# Nanobody variants against Tse2

The target is a bacterial Tse2 ADP-ribosyltransferase toxin domain-containing protein.

Target sequence: MRARISHELALLRRHFGDVEHAEANGEDWFRIPRYVLPDGWRMGDKAVSELPVCFLVKGNYPGDAPYGFLTPAGLNFKGAAPNNTGAPPSTPPFSGEWLHFSWSVENWSATADVGKGSNLLAWVRSFIVRLQEGA

Starting nanobody, numbered sequentially: EVQLVESGGRLVRTGGSLRLSCAASGDINSVFSYGWFRQAPGKEREVVAEIVALSGRTWHADFVKGRFTISRDNAKNTVYLQMNSLKPEDTAVYYCAADTIFSGSDEYDHWGQGTQVTVSS

All structures and effects on binding come from computational prediction, and none has been measured.

1. Gly104→Ser/Ser105→Thr leaves predicted affinity about level, so the starting design remains the incumbent. In the binder's CDR3, Gly104 only grazes the target, while serine makes a backbone hydrogen bond to target Ser118, with no evident benefit. Thr105 behaves like the serine it replaces, resting against target Gly117 and keeping a backbone hydrogen bond to target Arg125.

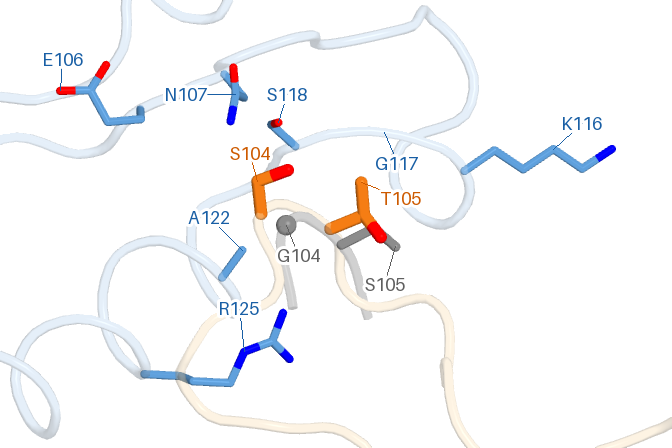
Gly104→Ser/Ser105→Thr, with old side chains in gray, new ones in orange and target residues, including Gly117, Ser118 and Arg125, in blue. Here and below, any dashes link polar atoms that lie close in one sampled model; the text follows the consensus of the predictions, so the two can differ.

2. With Ser103→Gln in CDR3, predicted affinity falls sharply. The incumbent's serine makes a backbone hydrogen bond to target Arg125, whereas the variant cannot be placed reliably on the target. A longer side chain may not fit where the loop runs so close to the arginine.

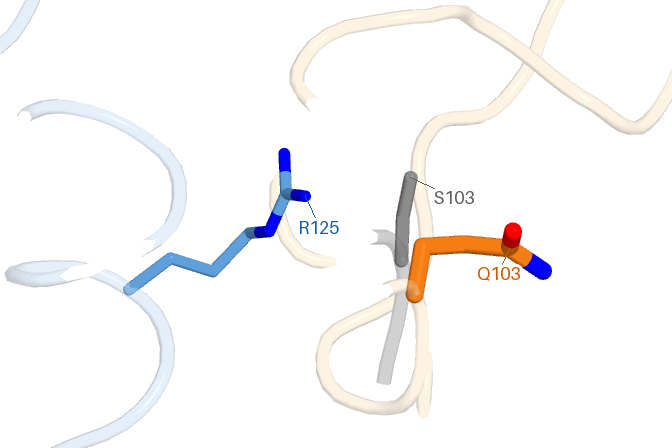
Ser103→Gln beside target Arg125.

3. Ser103→Glu/Ser105→Glu is predicted to diminish binding greatly. Both serines make backbone hydrogen bonds to target Arg125, and no dependable binding mode emerges with the glutamates. Although their charge complements arginine, added length at binder position 103 could be enough to explain the loss, as with glutamine.

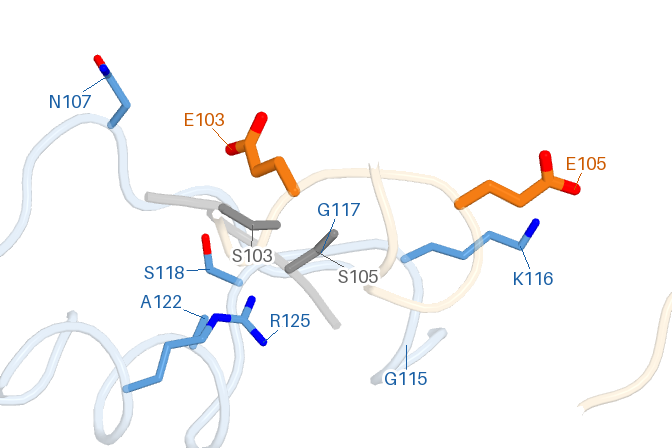
Ser103→Glu/Ser105→Glu overlaid on the incumbent's pose, near target Lys116, Gly117 and Arg125.

4. Phe32→Leu/Glu107→Ala has much lower predicted affinity. In the incumbent, CDR1's Phe32 lies against target Phe16, Arg125 and Ile128, and CDR3's Glu107 forms a salt bridge with target Lys116. The variant's placement is uncertain, and losing either the aromatic ring or the charge could be responsible.

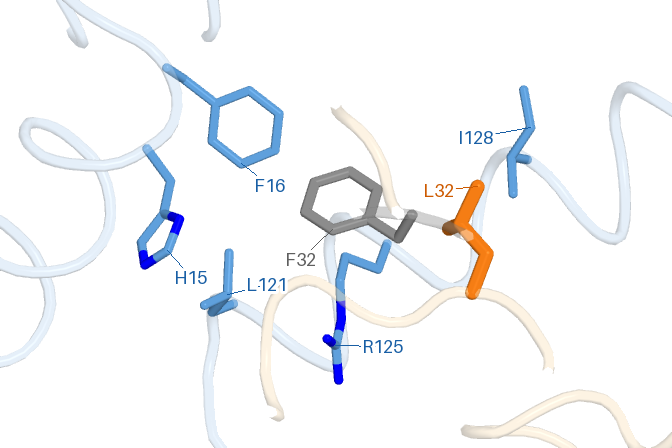
Phe32→Leu among target Phe16, Arg125 and Ile128.

5. Thr100→Trp in CDR3 lowers predicted affinity. Threonine makes a backbone hydrogen bond to target Arg125, but the variant's modelled complex is too uncertain to assign contacts. The bulky indole may disturb the shape of the loop.

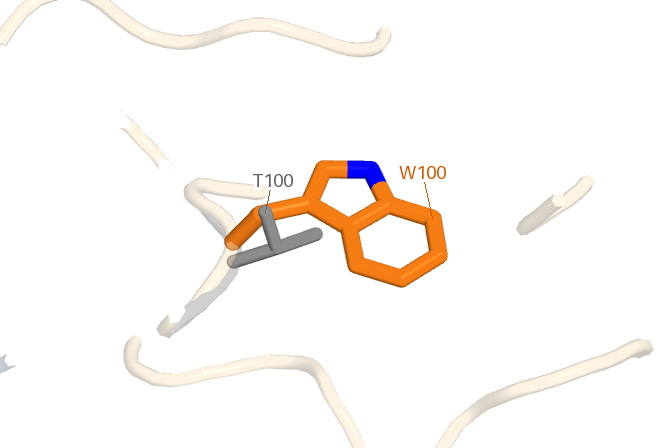
Thr100→Trp, with no target residue near enough to be drawn.

6. For Glu50→Tyr/Asp106→Thr, predicted affinity is far lower. The incumbent's Glu50, in CDR2, forms a salt bridge with target Arg14, while its Asp106, in CDR3, sits against target Gly115. The variant finds no convincing position. Removing two acids from a binder facing several basic residues is a plausible cause, though neither change is tested alone.

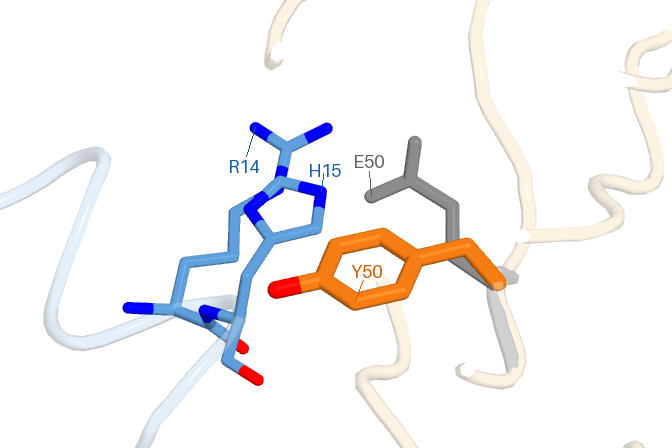
Glu50→Tyr superimposed on the incumbent's pose, beside target Arg14 and His15.

7. Phe102→Arg/Gly104→Lys is predicted to boost binding strongly, and this CDR3 variant becomes the incumbent. Arg102 lies against target Val129 as phenylalanine did. Where glycine made only glancing contact, Lys104 hydrogen-bonds to the backbone of target Glu106, and its main chain pairs with that of target Ser118. Elsewhere, binder Arg57 and Asp106 gain hydrogen bonds to the target backbone at Arg13 and Gly115 respectively, and binder Ser105 meets target Lys116. Lysine's reach may help seat the loop, but the two changes cannot be credited separately.

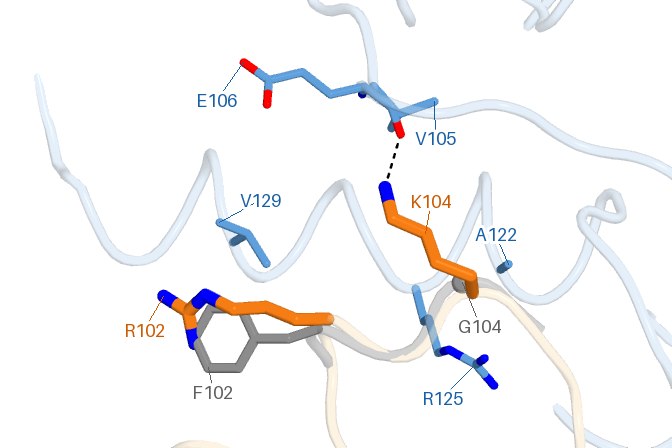
Phe102→Arg/Gly104→Lys with target Glu106, Arg125 and Val129.

8. With Thr100→Gly/Ser105→Asp, predicted affinity rises, and both changes pass into the incumbent. Thr100 only brushes target Arg125 in the preceding incumbent, whereas glycine makes a backbone hydrogen bond to it. Asp105 keeps serine's contacts with target Lys116, Gly117 and Arg125. Glycine's flexibility, an added negative charge near two basic residues, or both may account for the gain.

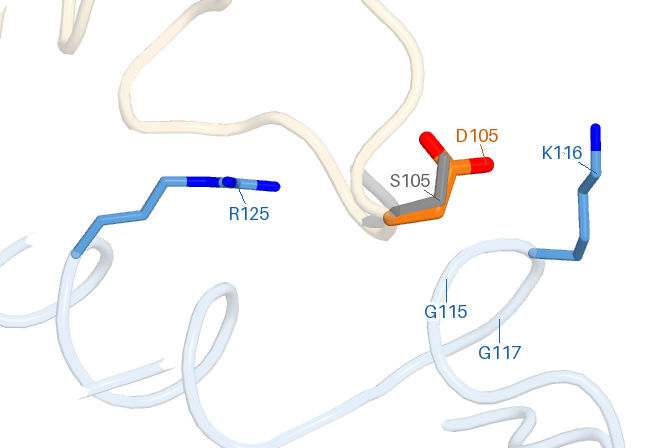
Ser105→Asp near target Lys116, Gly117 and Arg125.

9. Phe32→Ile/Ile101→Tyr makes predicted affinity fall steeply. The incumbent's Phe32 touches target His15, Phe16, Leu121, Arg125 and Ile128, and its Ile101 covers target Ile128 and Val129. The variant has no trustworthy pose. This largely hydrophobic helical surface may need particular side-chain shapes, which would also fit the loss in the Leu32 variant.

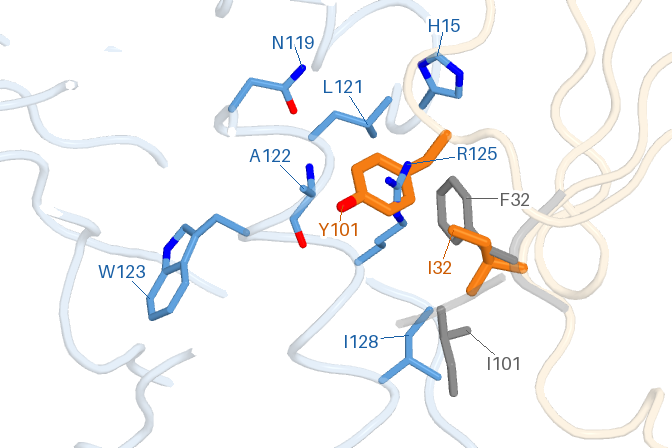
Phe32→Ile/Ile101→Tyr laid onto the incumbent's pose, with target His15, Leu121, Arg125 and Ile128.

10. Ile28→Thr/Asp105→Ala is predicted to diminish binding severely. Position 28 in CDR1 makes no consistent contact with either side chain, so suspicion falls on position 105. Alanine only skims the target, giving up aspartate's packing against target Lys116 and Gly117 and its backbone hydrogen bond to target Arg125. Hydrogen bonds from binder Asn29 to target Gln132 and binder Ser103 to target Arg125 also disappear, as does binder Phe32's contact with target His15.

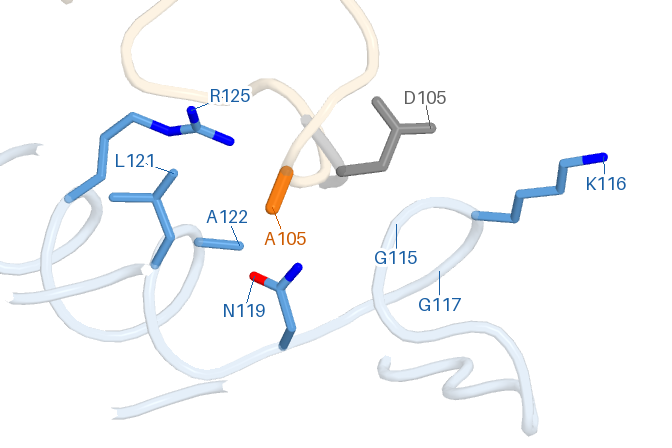
Asp105→Ala near target Lys116, Gly117, Asn119 and Arg125.

11. After Asn29→Ser, predicted affinity is essentially unchanged, and the incumbent keeps asparagine. Either residue at this CDR1 position makes a backbone hydrogen bond to target Gln132, which may be why the swap matters little.

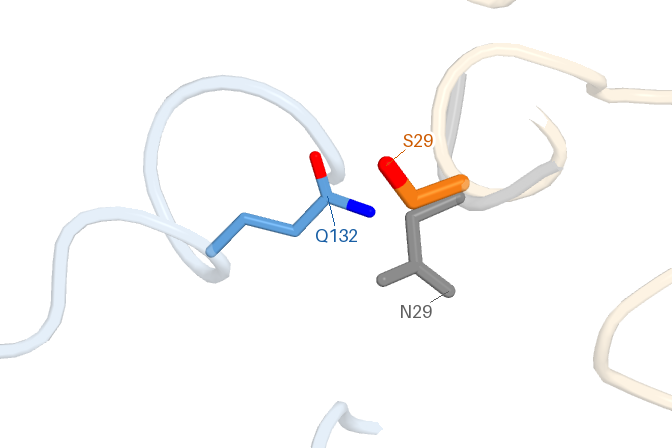
Asn29→Ser beside target Gln132.

12. Val52→Thr/Lys104→Arg gives much lower predicted affinity. In CDR2, valine rests against target His15, while the similarly sized but polar threonine hardly touches it. Arg104 lies against target Asn107 in place of lysine's hydrogen bond to the backbone of target Glu106. Both losses could contribute, even though the positive charge is preserved.

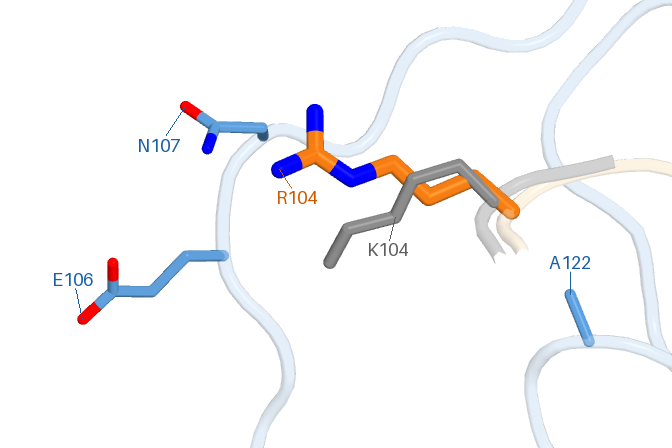
Lys104→Arg with target Glu106, Asn107 and Ala122.

13. With Arg57→Ala/Ser103→Trp, predicted affinity falls a long way. In the incumbent, CDR2's Arg57 stretches across target His15, Phe16 and Gly17, and binder Ser103 hydrogen-bonds to target Arg125. The variant cannot be positioned with confidence. Alanine probably gives up that packing, and tryptophan fits the pattern of larger residues faring poorly at position 103.

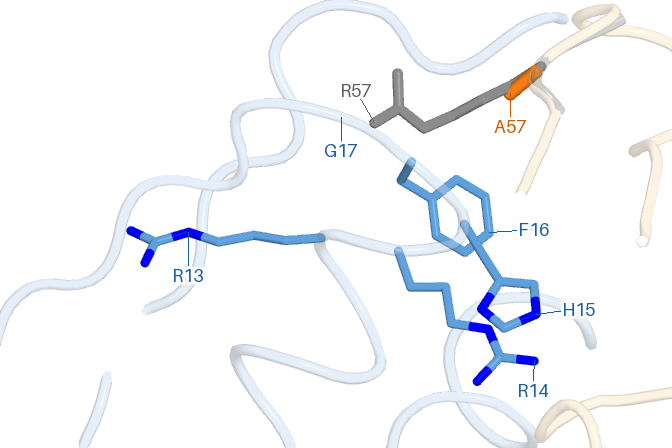
Arg57→Ala overlaid on the incumbent's pose, along target Arg13 to Gly17.

14. Asp99→Tyr/Asp106→Trp in CDR3 is predicted to diminish binding greatly. Tyr99 trades a salt bridge with target Arg125 for a hydrogen bond to it and packing against target Leu121 and Arg125. Trp106 touches target Leu11, His15, Gly115 and Leu121 but lacks aspartate's hydrogen bonds to target Gly115 and Asn119. Binder Glu50 gains a hydrogen bond to target His15, while CDR1 loses contacts with target His15, Leu121 and Gln132. The large rings may make their new contacts at the expense of the overall fit.

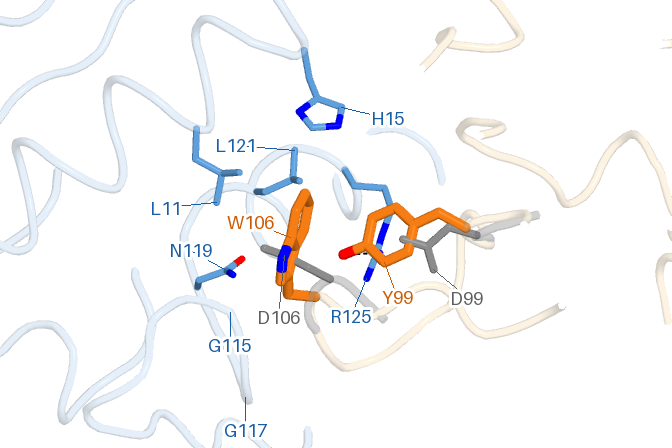
Asp99→Tyr/Asp106→Trp among target Leu11, His15, Leu121 and Arg125.

15. For Val52→Thr/Asp105→Ser, predicted affinity is lower. Thr52 again scarcely meets target His15. Ser105 retains aspartate's contacts but not its charge. Binder Phe32 also loses its packing against target His15 and Ile128, and binder Ser103 loses a hydrogen bond to target Arg125. Either change may be responsible.

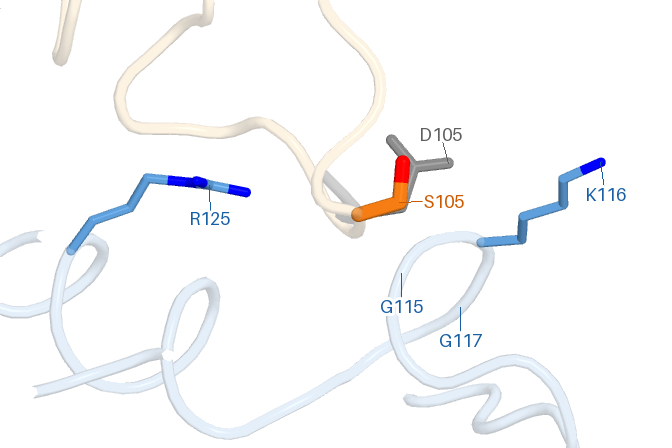
Asp105→Ser near target Lys116, Gly117 and Arg125.

16. Asp99→Leu raises predicted affinity and joins the incumbent. Leucine packs against target Arg125 where aspartate formed a salt bridge. Binder Asp106 now pairs with that arginine, although binder Ser103 loses a hydrogen bond to it. The gain may come from adding nonpolar contact while another acid takes over the charge pairing, which the Tyr99 variant could not do through position 106.

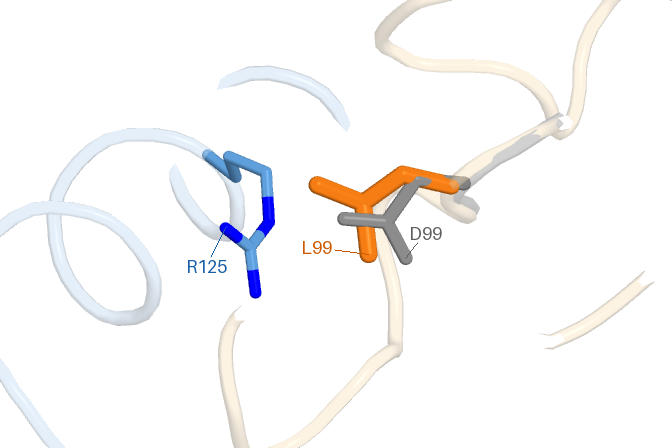
Asp99→Leu beside target Arg125.

The best design of the series carries Asp99→Leu/Thr100→Gly/Phe102→Arg/Gly104→Lys/Ser105→Asp. Its predicted affinity is far higher than the starting design's, and its interface is modelled with confidence.

Final sequence: EVQLVESGGRLVRTGGSLRLSCAASGDINSVFSYGWFRQAPGKEREVVAEIVALSGRTWHADFVKGRFTISRDNAKNTVYLQMNSLKPEDTAVYYCAALGIRSKDDEYDHWGQGTQVTVSS

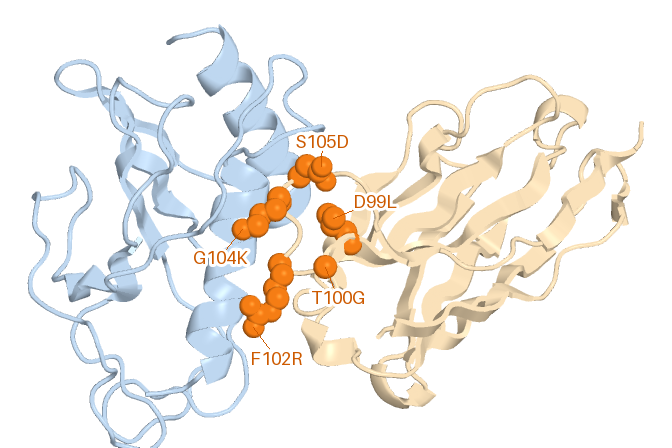
The final complex, with the target in pale blue, the binder in pale orange and side chains that differ from the start as orange spheres.

The predictions favor a CDR3 fitted closely around target Arg125. On the binder, that means nonpolar leucine at 99, a small serine at 103, and aspartates at 105 and 106, which also engage the target loop between Gly115 and Asn119. Lysine at 104 reaches the backbone of target Glu106. Support for binder Arg102 with Lys104, and Gly100 with Asp105, comes from paired changes.

On the target's helices, the favored binder keeps aromatic Phe32 and aliphatic Val52 and Ile101, with acidic Glu50 facing target Arg14 and the long Arg57 spanning target His15 to Gly17. These preferences are also inferred from double changes. The predictions argue against larger residues at binder position 103, tryptophan at 100, alanine at 105, and bulky aromatics at 99 and 106 together.